# Tuning an antibody Fv against an ankyrin domain protein

Target, an ankyrin domain protein: MSRIQNNIKQGYTRDFIRAICNSDNDAVLEYLQNGVSATKEAMGTLPIIYAINHNNFGAILLLLKYGATLEKDYLEYGVKSNKEALEFLTILLK

Starting Fv: VH: QVQLQQSGPRLVRPSQTLSLTCAISGDSVRNINLKWSWIRQSPSRGLEWLGRTWLVSTVSNYYAVSVKSRITVNPDTSRNQFTLQLNSVTPEDTALYYCARLAWVSDPAYYFDYWGQGTLVTVSS VL: QSALTQPASVSGSPGQSITISCTGTSSEVEDLEDVSWYQQHPDKAPKVLLYDVSKRPSGVSSRFSGSKSGNTASLTISGLQAEDQADYHCSSFTESNRWVFGGGTKLTVL

Structure prediction before any mutation:
Amino acid sequence: MSRIQNNIKQGYTRDFIRAICNSDNDAVLEYLQNGVSATKEAMGTLPIIYAINHNNFGAILLLLKYGATLEKDYLEYGVKSNKEALEFLTILLK
Amino acid sequence: QVQLQQSGPRLVRPSQTLSLTCAISGDSVRNINLKWSWIRQSPSRGLEWLGRTWLVSTVSNYYAVSVKSRITVNPDTSRNQFTLQLNSVTPEDTALYYCARLAWVSDPAYYFDYWGQGTLVTVSS
Amino acid sequence: QSALTQPASVSGSPGQSITISCTGTSSEVEDLEDVSWYQQHPDKAPKVLLYDVSKRPSGVSSRFSGSKSGNTASLTISGLQAEDQADYHCSSFTESNRWVFGGGTKLTVL
């Protein structure tokens, strides 16, 4: 049983968020495939906001595929982002 | 420059609702990276986190298990403030009440960086 | 009682180092992965000293340090000074998205 399956079985969401923040997108995908929620608050915020703040575009796309939404408030109300992230998200929001 | 200014009554009778307000200056209750909390302190129980509101498209709230059946925390965007309502109070709710800002400072780390001045609320007949 | 246990009081002399413990006593705080420490002088609101076990916010003296072993976190104050006399609180963030505080420790500087 992989380390990720063991973490999910024990209820640890902290490693999922660390994978997003560290751009370990193979781990992010494995967590999502094993049923970790893309939409539920984890470690005090939403997984997609962590991905935005870390310019982890791979995780943004993975989270959207697994049911997350991208809201205008994330761009408007103080979520840290840089110009590259804003341009990317602008394309996604149309 | 961030300042949290508390207001509300200092005496509340048993079975009534305790209501407090925390006005925010130098920041916005809409700031998605910030959450807004109520924490109380008593000699017998020390610091006790009560609940937190977070405005993220909609309002997202979490409450301490010990009070979650009686507590409501609401943001008020028009006045840039947030409120505490604690229903059905007893003398055990007598405490010094603080509002506090929960700041996201590094991933995934948070701490309470600004606190209001404190409001001593006595619950007594 | 509290999900985080601290000693009620500790004491030390100026120039000494002292350590305050914070131990998780429930399943919610078993790993203590996200511990912060607050200093509170009389009649003042708490002020953060450490977050994420050992990280110091800007402006906090390097005399304050933190560590963790198992389910016990520690705050160490080196070079103890009179102004360090205060109450010290640990707190942790749980996987249920809730905060808990320890019962607090009164530090007396002799």

The site combines a helical face, including Ile49, Tyr50, His54, Asp73 and Tyr77, with a loop running from Glu41 to Leu46. The heavy chain covers most of it, while the light chain meets the loop and the basic pair Arg14 and Arg18.

Binder residues carry H: or L: for heavy or light chain, and target residues have no prefix. Numbering is sequential along each chain. All structures and binding outcomes come from a model's assessment of each predicted interface, not from measurement.

## The rim and the helical face

Round 1 changes L:Glu33 to Trp and L:Asp34 to Glu in CDR-L1, and the predicted effect is neutral. The tryptophan still lies against Arg14 but gives up the salt bridge to Arg18, which therefore seems dispensable. L:Glu34 only grazes Met43.

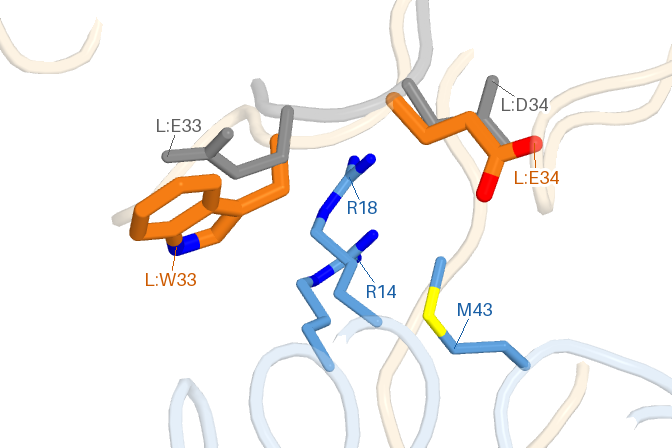
L:Glu33 to Trp and L:Asp34 to Glu, old side chains gray and new orange, with target Arg14, Arg18 and Met43 in blue. The close-ups each come from a single predicted structure, whose polar contacts are dashed; the text goes by what most predictions agree on, which may be fewer bonds.

Round 2 combines H:Ser57 to Asn and H:Ser60 to Thr in CDR-H2 with H:Asp107 to Glu in CDR-H3, for a predicted loss. Each side chain grows, and their respective hydrogen bonds to Asp73, Glu41 and His54 disappear. Even conservative changes can upset hydrogen-bond geometry, though none is isolated here.

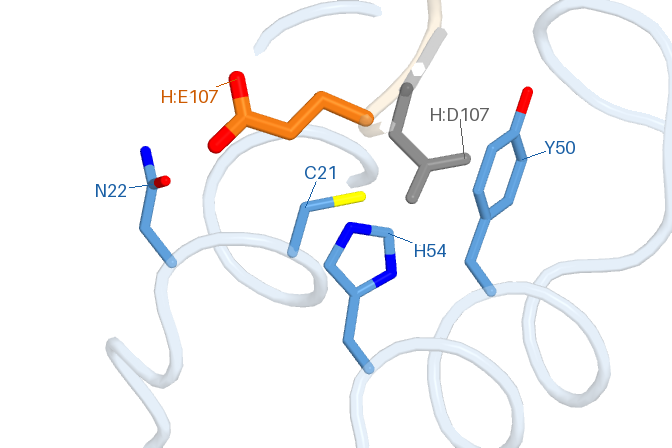
H:Asp107 to Glu beside Cys21, Tyr50 and His54.

In round 3, H:Arg30 to Tyr in CDR-H1 and L:Glu95 to Lys in CDR-L3 leave the prediction level. The tyrosine stays against Tyr77 and hydrogen-bonds to Asp73 instead of Tyr77, while the lysine reaches the Gln10 backbone. These contacts may offset bonds lost at Gly44 and Gly78.

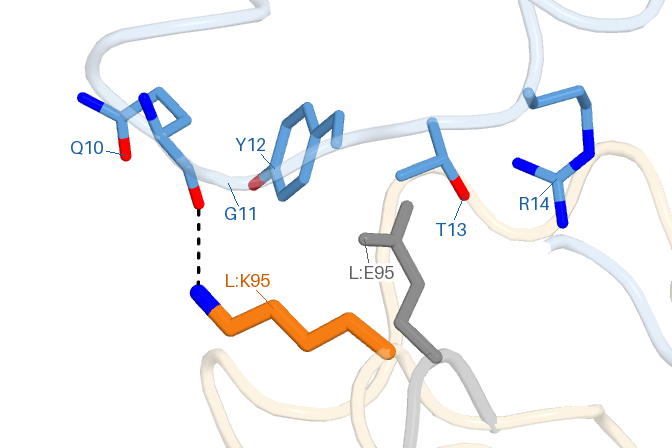
L:Glu95 to Lys along Gln10 through Arg14.

Round 4, H:Ser57 to Ala with L:Glu33 to Asn, also ties in silico. The hydrogen bonds to Asp73 give way to contact with Glu71, and the Arg18 salt bridge goes again. Neither polar interaction looks essential.

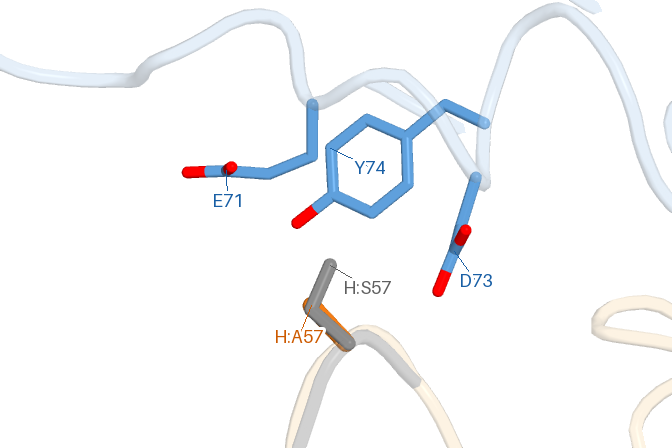
H:Ser57 to Ala near Glu71, Asp73 and Tyr74.

Round 5 takes H:Trp104 to Arg and L:Phe93 to Leu in the two CDR3 loops, with no appreciable predicted effect. Of the tryptophan's partners Ile49, Tyr50 and Asn53, arginine keeps only Tyr50, while leucine keeps Met43 and loses Gly44. Apparently neither position requires a ring.

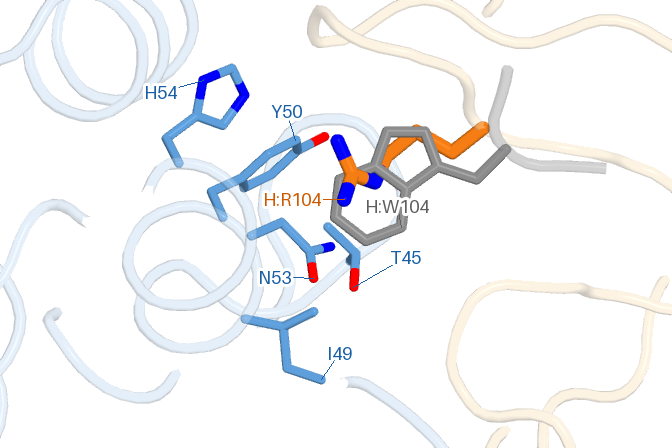
H:Trp104 to Arg facing Ile49, Tyr50 and Asn53.

Round 6 changes only H:Ile32 to Arg in CDR-H1, which is predicted to destabilize the complex. Isoleucine nestles among Ile49, Asp73, Tyr74, Tyr77 and Gly78. Arginine forms a salt bridge with Asp73 but leaves Ile49, Tyr74 and Gly78, suggesting that an ion pair cannot replace this largely hydrophobic fit.

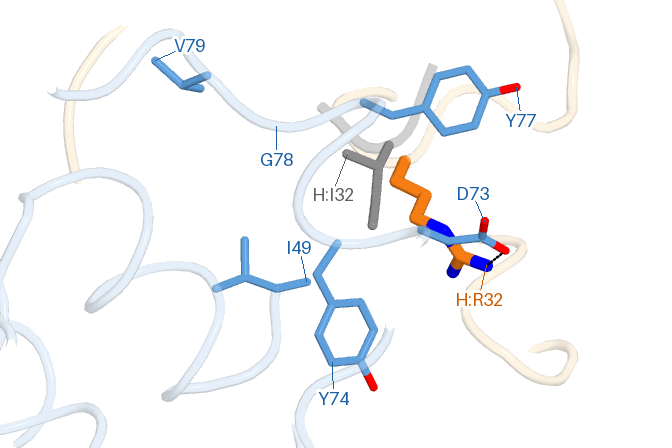
H:Ile32 to Arg with Ile49, Asp73, Tyr74 and Tyr77.

Round 7, with H:Ile32 to Thr, H:Tyr110 to Phe and L:Glu95 to Pro, underperforms in silico. Threonine retains only Asp73, the CDR-H3 phenylalanine adds contact with Thr45, and proline makes no lasting contact. Given round 6, lost packing at H:32 is a likely contributor.

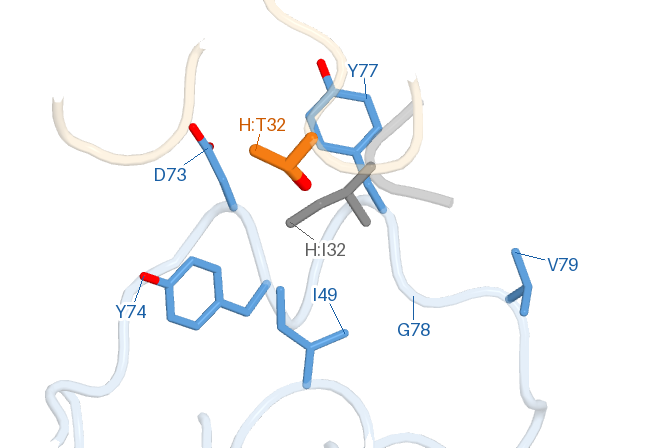
H:Ile32 to Thr with Ile49, Asp73, Tyr74 and Tyr77.

## Around Glu41 and His54

Round 8 changes H:Arg52 to Lys in CDR-H2, and the prediction holds steady. Lysine preserves the salt bridge to Glu41, so the charge seems to matter more than the group carrying it. The starting design remains the running best.

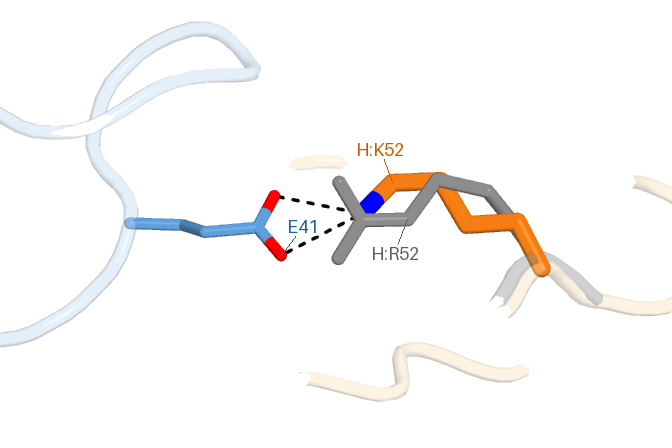
H:Arg52 to Lys at Glu41, with the old binder laid onto the new pose.

In round 9, H:Asp107 to Gly brings a predicted gain and becomes the running best. Aspartate rests against Cys21, Tyr50 and His54 and hydrogen-bonds to the histidine, whereas glycine bonds to His54 through its backbone. Shedding a partly buried charge, or freeing the backbone, may let CDR-H3 settle more comfortably.

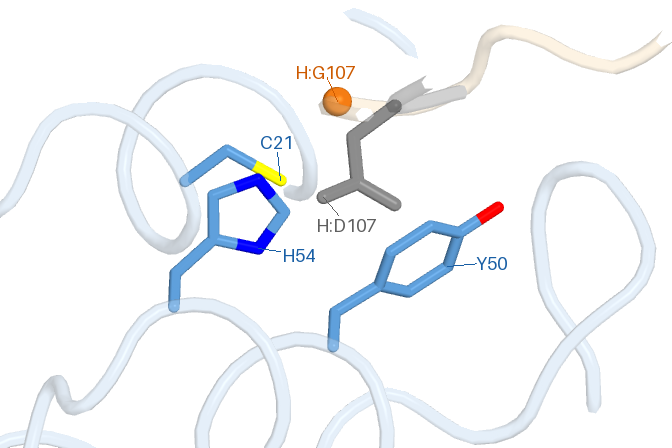
H:Asp107 to Gly beside Cys21, Tyr50 and His54.

Round 10 adds H:Asn33 to Gln, H:Ser60 to Tyr and L:Glu95 to Lys, and the predicted effect is negative. Glutamine preserves the CDR-H1 bonds to Asn53 and Gly78. Tyrosine trades the Glu41 hydrogen bond for packing against Glu41 and Leu46, and lysine loses the contacts L:Glu95 now makes with Thr13 and Met43. Either could be responsible, though the H:Ser60 bond also vanishes in round 2.

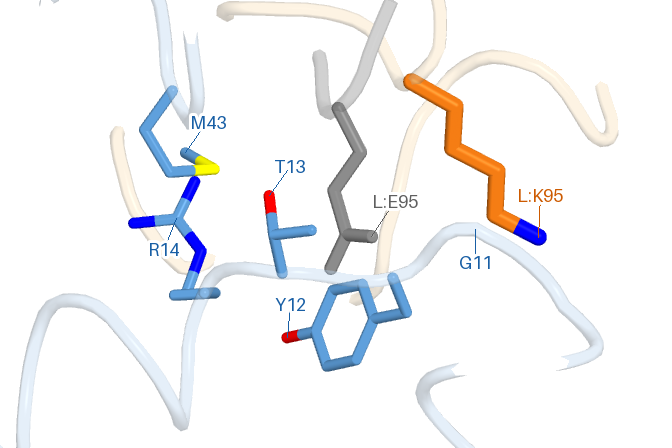
L:Glu95 to Lys near Thr13, Arg14 and Met43.

Round 11 pairs H:Lys35 to Leu in CDR-H1 with H:Arg52 to His, giving a predicted loss. Leucine cannot donate the lysine's hydrogen bond to the Gly44 backbone. Histidine, shorter than arginine and mostly neutral, loses the Glu41 salt bridge, and framework H:Tyr62 also leaves Glu41. This round alone cannot separate the two changes.

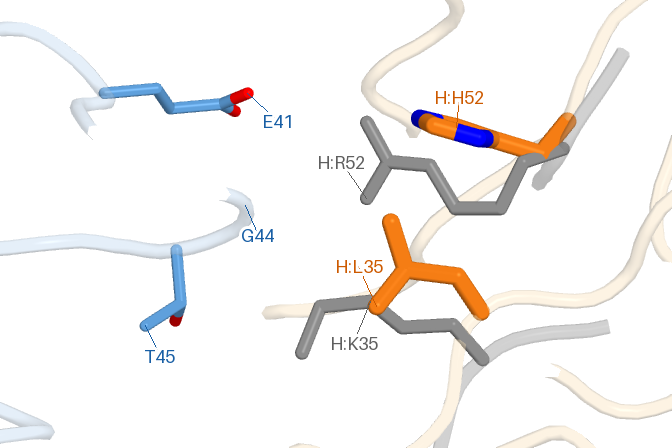
H:Lys35 to Leu and H:Arg52 to His with Glu41, Gly44 and Thr45.

In round 12, L:Asn97 to Leu in CDR-L3 is predicted to destabilize the complex. The amide hydrogen-bonds to the backbone of Met43 and Gly44, while leucine merely leans on Glu41, and L:Glu95 loses Thr13 and Met43. This stretch of target backbone probably prefers a polar partner here.

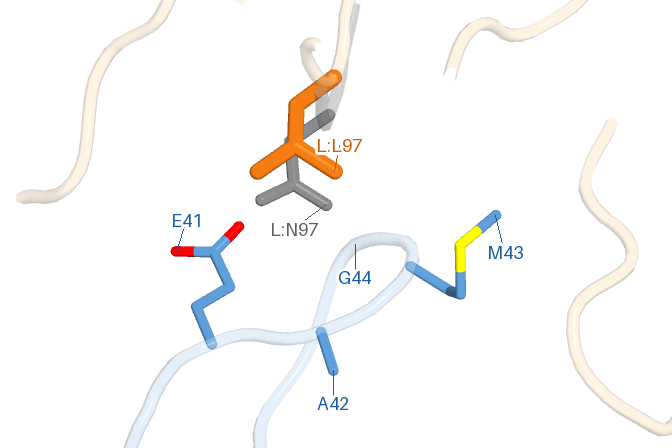
L:Asn97 to Leu along Glu41 through Gly44.

Round 13, H:Trp104 to Tyr, matches the running best in silico and is not kept. Tryptophan by now lies against Asn53 and His54, whereas tyrosine contacts Tyr50 and hydrogen-bonds to His54. H:Gly107 loses its own His54 bond, so the exchange may be roughly even.

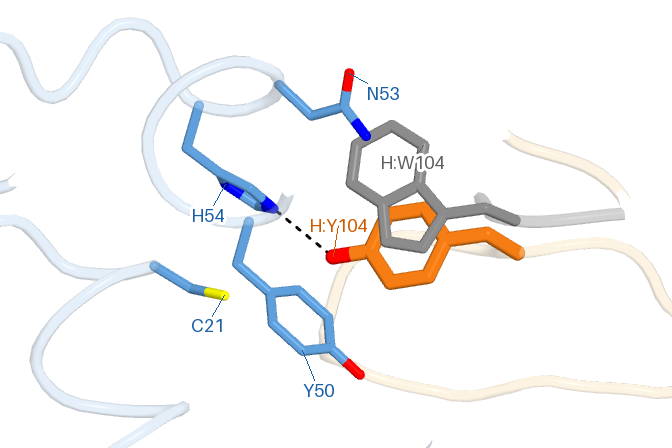
H:Trp104 to Tyr facing Tyr50, Asn53 and His54.

## The Thr45 loop and the Tyr77 helix

Round 14 changes H:Trp54 to Tyr, H:Tyr110 to Trp and L:Glu30 to Gly. The predicted effect is positive, and all three enter the running best. In CDR-H2, H:Tyr54 exchanges broad packing over Glu41, Thr45, Leu46 and Ile49 for a hydrogen-bonded contact with Thr45. H:Trp110 keeps the bond to Tyr50 and also covers Gly44 and Thr45.

Neither residue at L:30 engages the target steadily, and elsewhere H:Arg30 gains a salt bridge to Asp73. A closer fit around Thr45 is plausible, but no single change can take the credit.

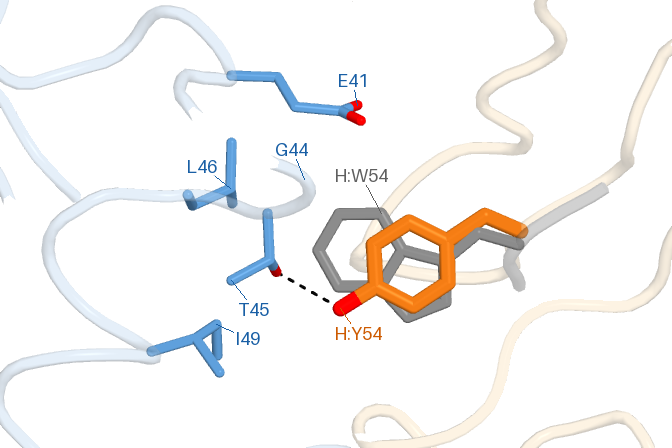
H:Trp54 to Tyr with Glu41, Thr45, Leu46 and Ile49.

In round 15, H:Arg30 to Asn causes a large predicted loss. Arginine pairs with Asp73 while lying along Tyr77 and hydrogen-bonding to it, but asparagine scarcely reaches Tyr77. The neighboring backbone bond between H:Ile32 and Tyr77 goes too. Since tyrosine spans both target residues and is tolerated in round 3, reach may matter as well as charge.

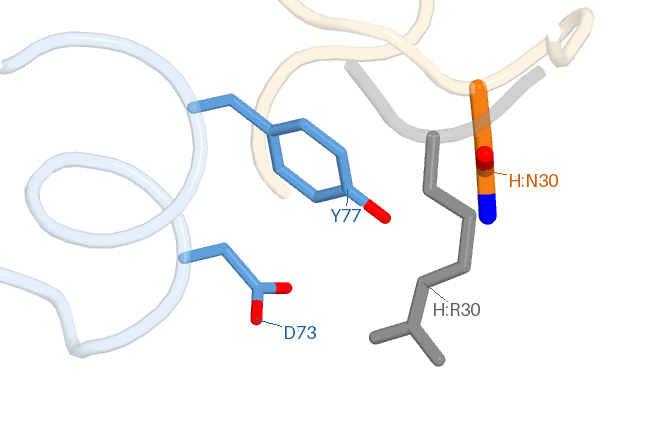
H:Arg30 to Asn beside Asp73 and Tyr77.

Round 16, H:Lys35 to Leu with H:Ser106 to Glu, outperforms the running best in silico, and both changes are kept. Leucine packs against Gly44 in place of the lysine's hydrogen bond, while CDR-H3 residue H:106 only brushes His54 before and after. H:Ile32, H:Tyr54 and H:Pro108 add packing against Tyr77, Glu41 and Cys21, respectively. The same leucine appears in round 11, which points to H:Arg52 to His as the likelier problem there, although the background differs.

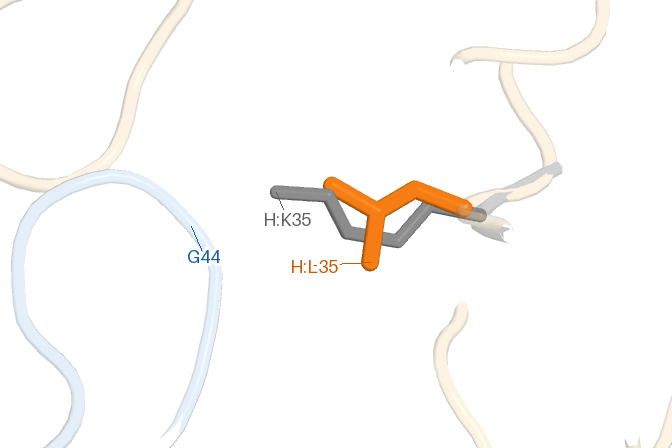
H:Lys35 to Leu at Gly44.

Round 17 changes H:Arg30 to His and H:Pro108 to Gly, with a strongly negative predicted effect. Histidine keeps Tyr77 but loses the Asp73 salt bridge. Glycine gives up the proline's packing against Cys21, Met43 and Tyr50 and probably loosens CDR-H3. Both changes may contribute.

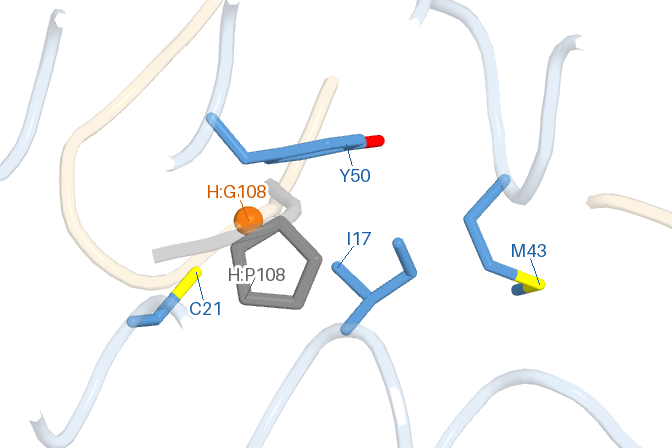
H:Pro108 to Gly with Ile17, Cys21, Met43 and Tyr50.

Round 18 combines H:Ser28 to Met, H:Arg52 to Leu and L:Thr94 to Glu, and is predicted to destabilize the complex severely. The variant cannot be placed reliably, so its contacts are unknown. H:Ser28 and L:Thr94 originally just skim Tyr77 and Arg14, making removal of the charge opposite Glu41 the leading suspect.

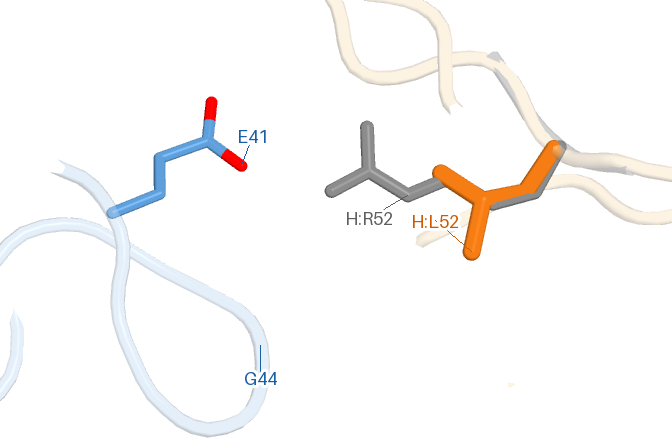
H:Arg52 to Leu near Glu41 and Gly44, with the variant laid onto the earlier design's pose.

## The whole interface

The best design overall, from round 16: VH: QVQLQQSGPRLVRPSQTLSLTCAISGDSVRNINLLWSWIRQSPSRGLEWLGRTYLVSTVSNYYAVSVKSRITVNPDTSRNQFTLQLNSVTPEDTALYYCARLAWVEGPAWYFDYWGQGTLVTVSS VL: QSALTQPASVSGSPGQSITISCTGTSSEVGDLEDVSWYQQHPDKAPKVLLYDVSKRPSGVSSRFSGSKSGNTASLTISGLQAEDQADYHCSSFTESNRWVFGGGTKLTVL

It carries H:Lys35 to Leu, H:Trp54 to Tyr, H:Ser106 to Glu, H:Asp107 to Gly, H:Tyr110 to Trp and L:Glu30 to Gly. Together they give a large predicted gain over the start and a confidently modelled interface.

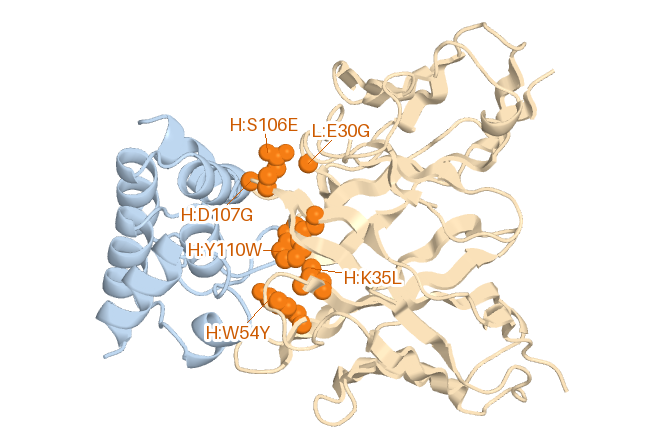
The final complex, target pale blue and binder pale orange, with side chains that differ from the start as orange spheres.

On the helical face, the predictions favor a long side chain at H:30 that spans Asp73 and Tyr77, and a hydrophobic one at H:32. In CDR-H3 they favor glycine at H:107 beside His54, followed by proline against Cys21, Met43 and Tyr50.

Around the target loop, they favor a positive charge at H:52 and probably serine at H:60 for Glu41, with a polar amide at L:97 for the backbone. H:Tyr54, H:Trp110 and H:Leu35 suit Gly44 and Thr45, though each arrives with other changes. H:57, H:104 and L:33 appear more forgiving.

The changes to avoid are shortening H:30, making H:32 polar, removing the charge at H:52, and replacing the hydrogen bonds of L:Asn97 with hydrophobic bulk.